# A nanobody against an archaeal Alba-like domain

A phenylalanine at the end of a helix was the most distinctive residue of this site, with side chains from both the framework and CDR3 of the starting nanobody gathered around its ring. It belongs to the target, an archaeal DNA/RNA-binding protein with an Alba-like domain. Nobody measured binding here: every structure and every outcome was computed.

Target sequence: MQFTTQNAPEVMIKARGKFIARAVDVAEVASKRFLENNVEVKNLKIDSEEFENKEGKKVRVSTIEITLAKK

Starting nanobody: QWQLVESGGGLVQAGGSLRLSCTASGFTSPMILTGWYRQTAGNEREWVAFIFYNGAANYADSVKGRFTISRDNAKNTVYLQMNSLKPEDTAVYYCATIAFVGGRAGDYWGQGTPVTVSS

This is the structural model for those sequences.
């Protein structure tokens, strides 16, 4: 998982492949339980990436970007 | 077994400062999103500040400019520096965090550390 600041006070969670479920878990707990009156999921972007593995083979993985923002 | 330990509370005169600490252990991840809450008798807990793992922080309007939340990832610790304290800041302060235990994310809460600000 990666975290980036786009616009204060927004935070973007980026994840790919098997880490997508972890990113979703964090966003859900943050927005629905922990900070439900203070933070919301502002945006979701679903996409894919292509990269070469160690064997030189191209592989394609799913990606997600989840934007959390203060309400 | 996971643990969140708050420390640094106490009695201080108005205008003074305190630094609260929250140290995590027993989680299978870093503290991903950590906040401080406070509670006075007979009232619901009030959000004070939160900080993401990357250091992005936000504050309740009542504490902006006076309180600073920060983190030391090497020590698994989040701090709340409280300056220019007022009697209305008197409360029990709770650390809370989002982290993983095993493969599941959850929200976890400390036991609280009392802060009293006298006039």
């Amino acid at each position: 998982m990666q975290f980036t600041t786009q616009n204060a006070p927004e935070v973007m969670i980026k994840a790919r492949g098997k880490f997508i479920a972890r990113a979703v878990d964090v966003a859900e707990v943050a927005s629905k339980r922990f900070l439900e009156n203070n933070v919301e999921v502002k945006n979701l972007k679903i996409d894919s990436e292509e990269f070469e593995n160690k064997e030189g083979k191209k592989v394609r993985v799913s990606t997600i970007e989840i934007t959390l923002a203060k309400k | 077994q996971w643990q969140l330990v708050e420390s640094g509370g106490g009695l201080v005169q108005a205008g003074g400062s305190l630094r609260l600490s929250c140290t995590a252990s027993g989680f299978t991840s870093p503290m991903i999103l950590t906040g401080w809450y406070r509670q006075t008798a007979g009232n619901e807990r009030e959000w004070v500040a939160f900080i993401f793992y990357n250091g992005a922080a936000n504050y309740a309007d009542s504490v902006k400019g006076r309180f600073t939340i920060s983190r030391d990832n090497a020590k698994n610790t989040v701090y709340l520096q409280m300056n220019s304290l007022k009697p209305e800041d008197t409360a029990v302060y709770y650390c809370a965090t989002i982290a993983f235990v095993g493969g599941r994310a959850g929200d976890y809460w400390g036991q609280g550390t009392p802060v009293t600000v006298s006039s």

Numbering is sequential along each chain and follows no antibody scheme. The phenylalanine, target Phe34, was surrounded by binder Leu33, Tyr37, Ala96, Ile98, Asp107 and Trp109. CDR3 ran back along the target helix and placed its Phe100 against target Arg22 and Val26, while CDR2 covered the strands carrying target Phe3, Val11 and Leu68. A script chose the mutations, all in the binder, and made each variant from the best design up to that point, which I call the working design.

## CDR2 on the strands, CDR3 on the helix

Against the target, the Phe52→Tyr variant was predicted to perform better than the starting design, and it became the working design. In CDR2, the phenylalanine had rested on target Val11 and Leu68, whereas the tyrosine kept only Val11. The contacts therefore did not explain the gain. A hydroxyl might suit a partly exposed ring, but no hydrogen bond from it to the target appeared.

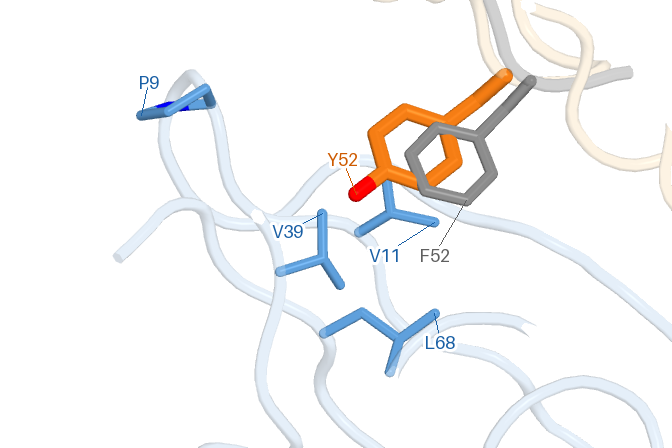
Phe52→Tyr, with the old side chain in gray, the new one in orange, and target Pro9, Val11, Val39 and Leu68 in blue. Throughout, dashed lines are the polar contacts of just the one model drawn; some don't hold up in repeat predictions, and the text doesn't count them.

Together, Asn58→Ile, Ala96→Trp and Phe100→Met were expected to make a much looser binder than the working design, and were dropped. Binder Asn58 had grazed target Pro9 and Lys70, Ala96 had sat against target Phe34, and Phe100 had lain on the helix. The variant could not be placed reliably, so I had no new contacts to read. A tryptophan might well crowd the space around Phe34, but any of the three mutations could have been responsible.

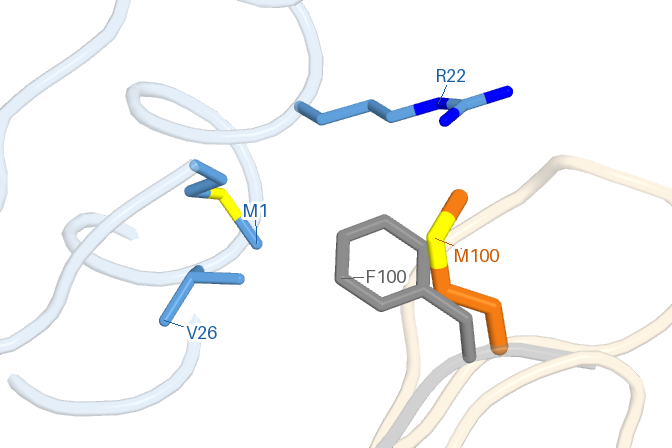
Phe100→Met, shown with target Met1, Arg22 and Val26.

Grafting Ile32→Phe and Asn54→Arg onto the working design loosened its predicted grip, and neither was kept. Ile32 in CDR1 had nestled against target Phe3 and Val26, and Asn54 in CDR2 had hydrogen-bonded to target Thr5. Both replacements were bulkier and may not have fitted, although the modelled complex was too uncertain to show this.

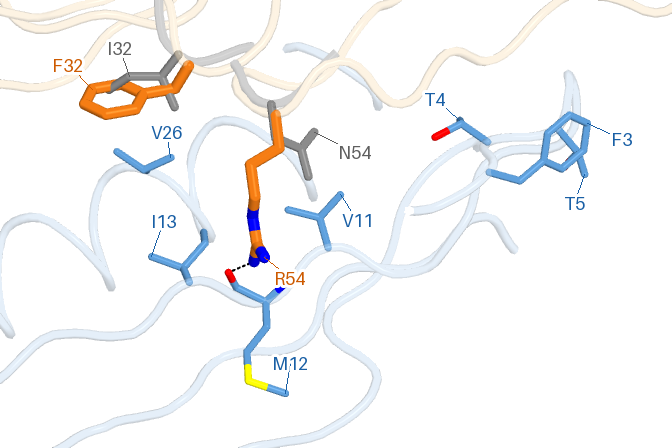
Ile32→Phe and Asn54→Arg, with target residues including Phe3, Thr5 and Val26.

With Arg104→Pro and Asp107→Pro, both in CDR3, the modelled complex seemed more tightly bound, and the pair was carried forward. Binder Arg104 had made no stable contact, and its replacement just brushed target Asp25. Asp107 had touched target Val29 and Phe34 and formed a salt bridge with target Arg33, but the proline retained only Phe34. Elsewhere, binder Leu33 left Phe34, and binder Tyr59 lost a backbone hydrogen bond to target Lys70.

The gain came despite these losses. Proline restricts the backbone and may have steadied the loop, and binder Lys64 also moved away from the like charge of target Lys70. Neither proline could be credited separately.

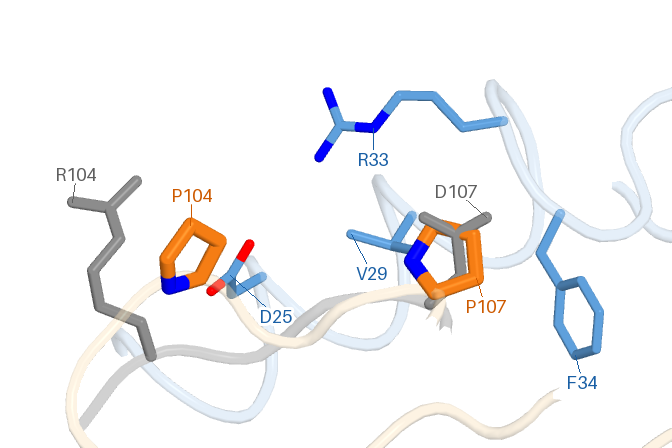
Arg104→Pro and Asp107→Pro beside target Asp25, Val29, Arg33 and Phe34.

Introduced into the working design, Ala96→Val and Phe100→Asp produced a large loss in predicted binding and were discarded. The valine still met target Phe34. The aspartate formed a salt bridge with target Arg22 but gave up target Val26, and binder Pro107 came off Phe34 as other contacts shifted. An exposed ion pair was probably poor compensation for a ring covering nonpolar surface, though the larger side chain at 96 may have contributed.

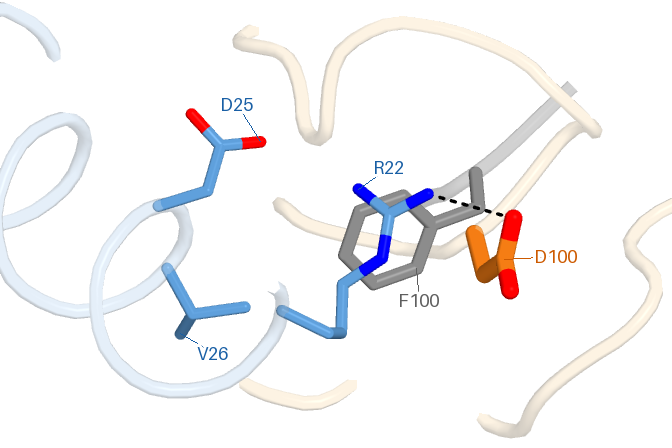
Phe100→Asp beside target Arg22, Asp25 and Val26.

## The target's N-terminal stretch and its neighbours

The variant carrying Ile32→Glu, Tyr53→Val and Gly106→Asp was predicted to perform better against the target than the working design, and replaced it. Glu32 lay against target Met1, Phe3 and Val26 just as the isoleucine had, and Val53 in CDR2 kept the tyrosine's contact with Phe3. In CDR3, Gly106 had skimmed target Val29 and Arg33, while Asp106 skimmed only Val29.

The new packing was elsewhere: binder Asn58 on target Pro9, binder Ala105 on Val26, and binder Pro107 on Val29. Glutamate can pack through its methylenes while leaving its charge in water, which may suit this spot, but the gain belonged to the three mutations jointly.

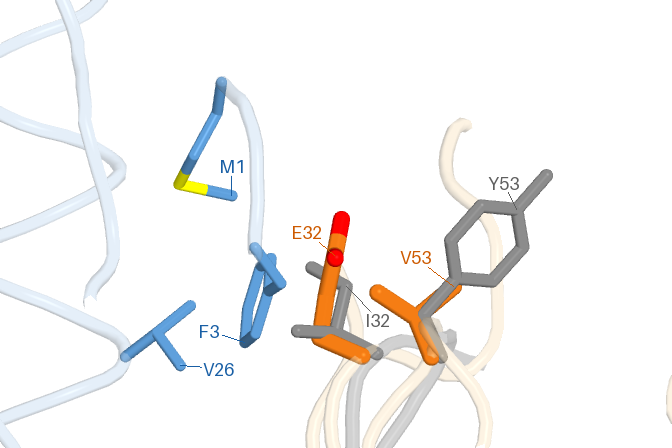
Ile32→Glu and Tyr53→Val near target Met1, Phe3 and Val26.

Asn58→Ser, on its own, likely made the nanobody a tighter binder according to the prediction, and it joined the working design. Both side chains lay against target Pro9 and Lys70, so the contacts offered no explanation. My guess was that a shorter polar group let this part of CDR2 settle more comfortably.

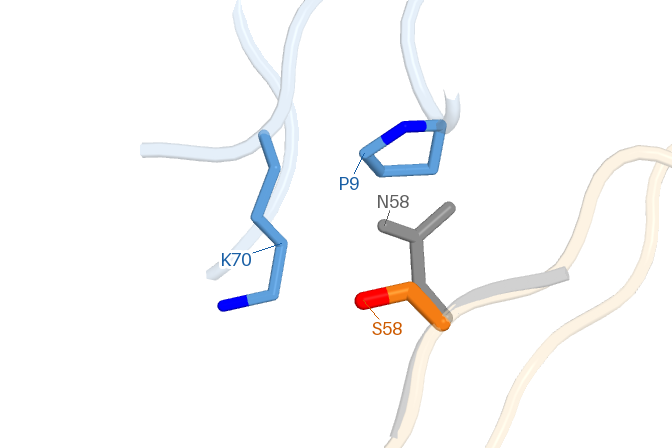
Asn58→Ser with target Pro9 and Lys70.

Adding Ala56→Ser and Phe100→Val greatly loosened the computed grip, so the working design stood. At CDR2 position 56, serine made the same glancing contacts with target Thr5, Pro9 and Val11 as alanine. The clearer difference was at 100, where the ring had spanned target Arg22, Asp25 and Val26 and the valine reached only Arg22. That shorter reach seemed the more plausible cause.

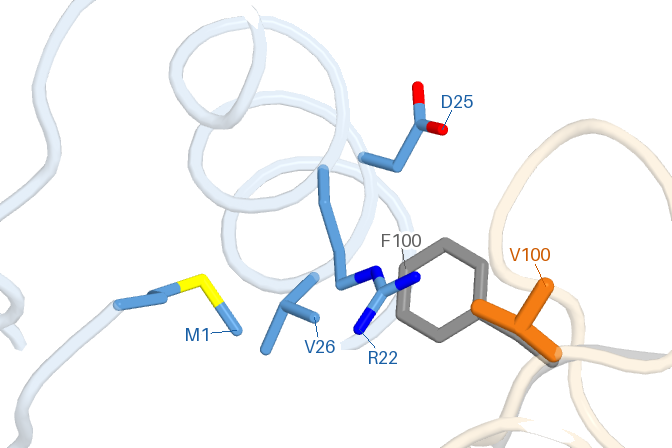
Phe100→Val near target Met1, Arg22, Asp25 and Val26.

With the reversions Glu32→Ile and Val53→Tyr, the modelled complex seemed much more loosely bound, and they were rejected. The isoleucine held target Phe3 and Val26 but missed Met1, and the tyrosine only grazed the Phe3 ring against which valine had packed. Binder Tyr52 also lost Phe3, and binder Ile98 lost Val26. Because binder Asp106 stayed in place, the Glu32 and Val53 pair evidently mattered in this background, though their shares remained unknown.

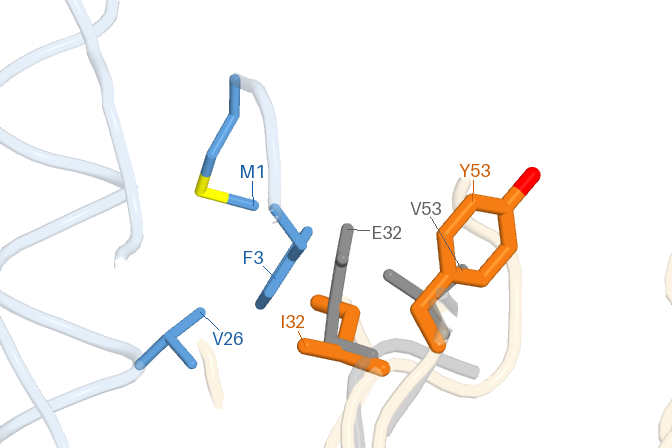
Glu32→Ile and Val53→Tyr with target Met1, Phe3 and Val26.

## The helix face and the adjoining strands

Phe100→Gly and Pro107→Ser produced a large loss in computed binding when introduced into the working design, and were not retained. Lacking a side chain, Gly100 made no lasting contact where the ring had covered the helix. Ser107 only brushed target Val29 and Phe34, on which the proline had rested. Both mutations removed nonpolar surface and freed the backbone, so I suspected a more mobile CDR3 as well as poorer packing.

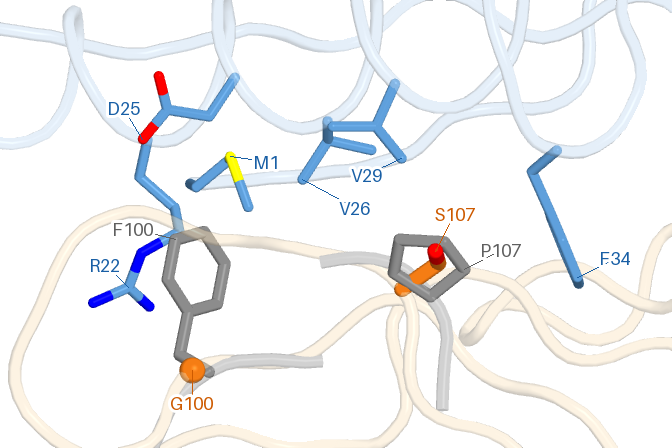
Phe100→Gly and Pro107→Ser, with target residues including Arg22, Val26, Val29 and Phe34.

Against the target, the variant with Glu32→Ile, Tyr52→Phe and Ala57→Thr was predicted to perform far worse than the working design, and was set aside. Position 32 again lost target Met1. Phe52 kept target Val11 and Leu68 but lost Phe3, all of which the tyrosine had by then been contacting, and Thr57 gave up the alanine's faint touch on target Pro9. A poorer fit to the target's N-terminal stretch was a reasonable reading, even though binder Asn54 gained a hydrogen bond to the Phe3 backbone.

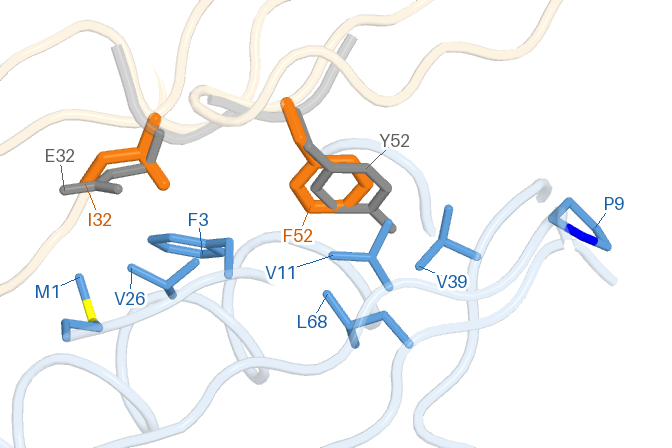
Tyr52→Phe and Glu32→Ile, with target residues including Met1, Phe3, Val11 and Leu68.

Phe100→Met with Pro107→Glu was expected to make a much looser binder, leaving the working design unchanged. Methionine kept target Arg22 but lost Asp25 and Val26. The glutamate abandoned target Val29 and Phe34 for a salt bridge with target Arg33, which binder Asp106 also engaged. These ion pairs apparently could not make up for the nonpolar packing lost along the helix.

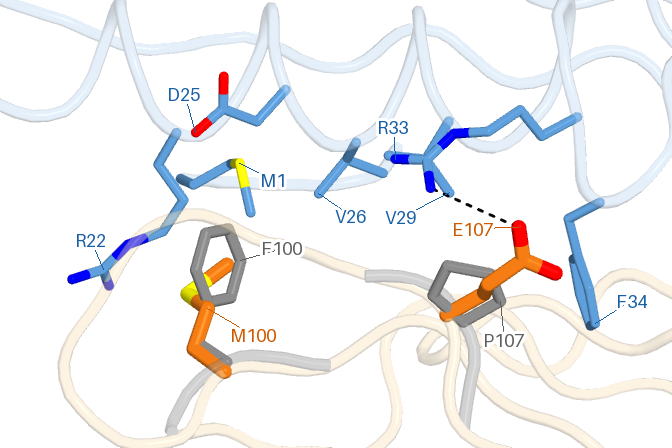
Phe100→Met and Pro107→Glu, with target residues including Arg22, Val26, Arg33 and Phe34.

Grafting Glu32→Ile and Pro107→Glu onto the working design loosened its modelled grip, and this pair was dropped too. Ile32 once more missed target Met1, while Glu107 exchanged the proline's packing for a salt bridge to target Arg33, again joined by binder Asp106. The loss was milder than when Glu107 came with Met100, which hinted that losing the ring had been especially costly.

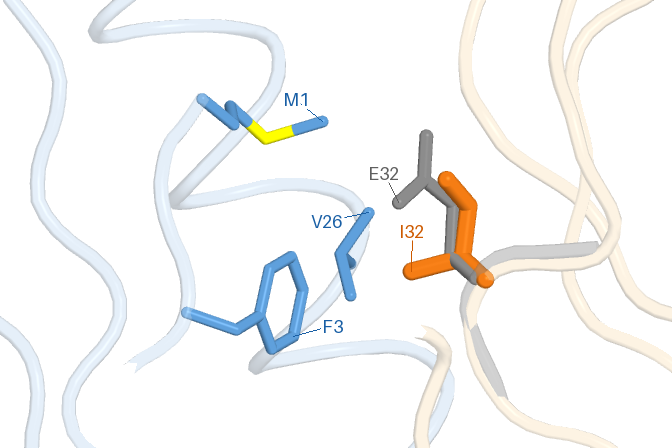
Glu32→Ile beside target Met1, Phe3 and Val26.

With Phe100→Leu alone, the complex seemed far more loosely bound in the prediction, so the phenylalanine stayed. Its ring had covered target Arg22, Asp25 and Val26, whereas the leucine variant had no trustworthy placement. This variant isolated position 100 and suggested that hydrophobicity was not enough. A broad, flat ring probably bridged the arginine and valine in a way that none of the tested replacements could.

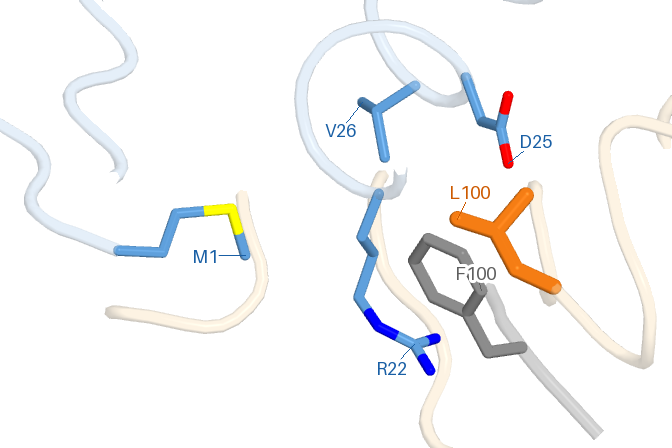
Phe100→Leu, shown with target Met1, Arg22, Asp25 and Val26.

Introduced singly, Tyr52→Arg produced a large loss in predicted binding and was discarded. The tyrosine had lain among target Phe3, Val11 and Leu68, and no dependable arrangement emerged for the arginine variant. That nonpolar patch presumably had little to offer a charged guanidinium group in return for stripping away its water.

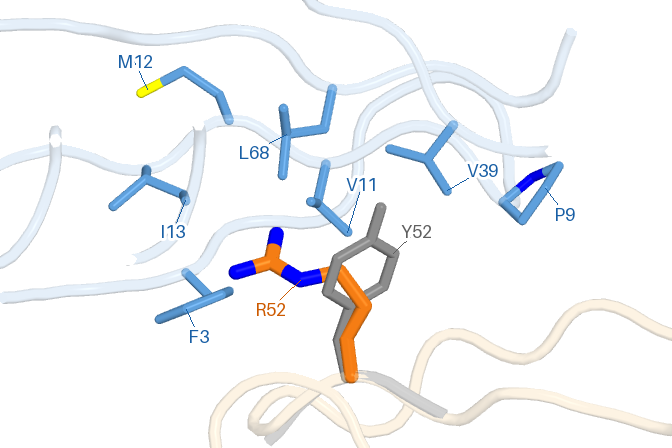
Tyr52→Arg laid onto the working design's pose, with target residues including Phe3, Val11 and Leu68.

## Around target Phe34

The variant with Gly102→Arg and Pro107→Leu was predicted to perform better against the target, and it became the working design. Neither glycine nor arginine at CDR3 position 102 made a steady contact. Leu107 kept the proline's contact with target Phe34 but not that with Val29. Binder Asp106 gained a salt bridge to target Arg33, and binder Phe100 let go of target Asp25.

The same salt bridge had appeared in poorer variants, but here position 107 stayed on Phe34, and having both may have helped. I could not exclude an indirect contribution from Arg102.

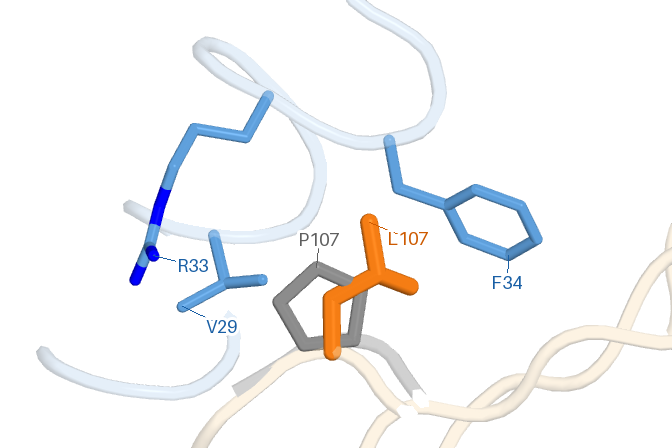
Pro107→Leu beside target Val29, Arg33 and Phe34.

Ser58→Met and Ile98→Met were expected to make the nanobody a much looser binder, and neither was adopted. Met58 reached target Val39 and Lys70 as well as Pro9, by then the serine's only partner. In CDR3, Met98 kept target Val26, Val29 and Ala30 but lost the isoleucine's contact with Phe34. Binder Trp47 also came off Lys70. Either a gap beside Phe34 or excess bulk at 58 could have outweighed the added contacts.

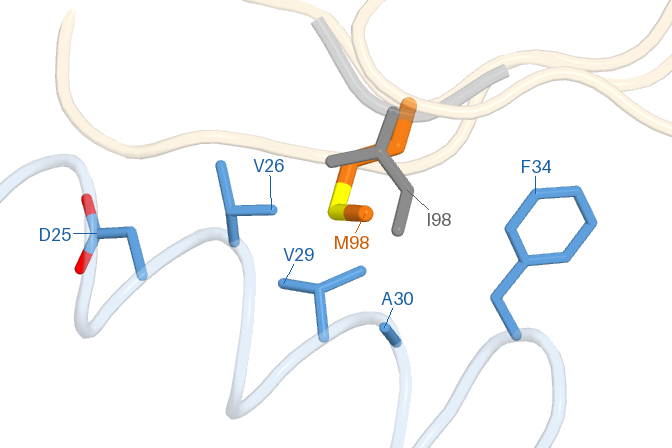
Ile98→Met with target Asp25, Val26, Val29, Ala30 and Phe34.

Grafting on Tyr52→Phe and Leu107→Glu greatly loosened the predicted grip, and the working design was kept. Phe52 met target Phe3, Val11 and Leu68 just as the tyrosine had. Glu107 only grazed target Val29, Arg33 and Phe34, where leucine had packed against the Phe34 ring, and binder Ser58 lost target Pro9. A charge beside that ring was a plausible liability, but phenylalanine had already fared worse than tyrosine at 52, so both mutations may have counted.

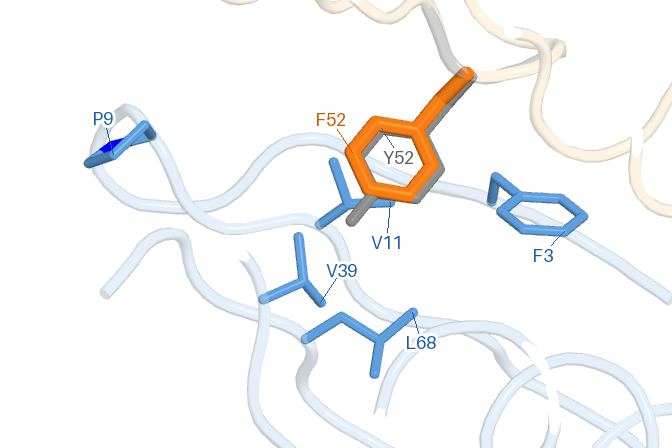
Tyr52→Phe with target Phe3, Pro9, Val11, Val39 and Leu68.

## The interface as a whole

The best design overall carried Ile32→Glu, Phe52→Tyr, Tyr53→Val, Asn58→Ser, Gly102→Arg, Arg104→Pro, Gly106→Asp and Asp107→Leu. It was predicted to bind far better than the starting nanobody, and its interface was modelled with confidence.

Final sequence: QWQLVESGGGLVQAGGSLRLSCTASGFTSPMELTGWYRQTAGNEREWVAFIYVNGAASYADSVKGRFTISRDNAKNTVYLQMNSLKPEDTAVYYCATIAFVRGPADLYWGQGTPVTVSS

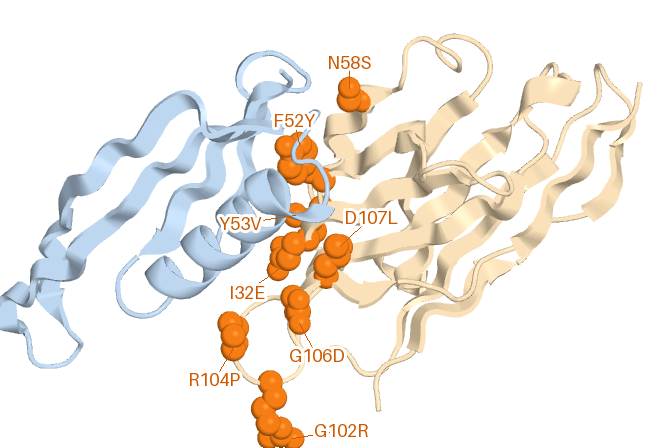
The whole final complex, with the target in pale blue, the binder in pale orange, and side chains that differ from the start as orange spheres.

The predictions favored a binder that enclosed target Phe34 in largely nonpolar side chains: a small Ala96, a branched Ile98, and leucine or proline at 107, alongside Leu33, Tyr37 and Trp109, which were never varied. Single mutations gave the firmest preferences in the binder. These were phenylalanine at 100 across target Arg22 and Val26, tyrosine at 52 on target Phe3, Val11 and Leu68, and a small serine at 58 beside target Pro9. Binder Glu32 and Val53 were favored as a pair at the target's N-terminus.

The predictions disfavored every non-aromatic replacement tried at 100, and arginine at 52. Larger residues at 58 and 96, methionine at 98 and glutamate at 107 also looked worth avoiding, though each was tested only alongside other mutations. A salt bridge to target Arg33 was compatible with good predicted binding, but new ion pairs never rescued a variant that had given up its nonpolar packing on the helix.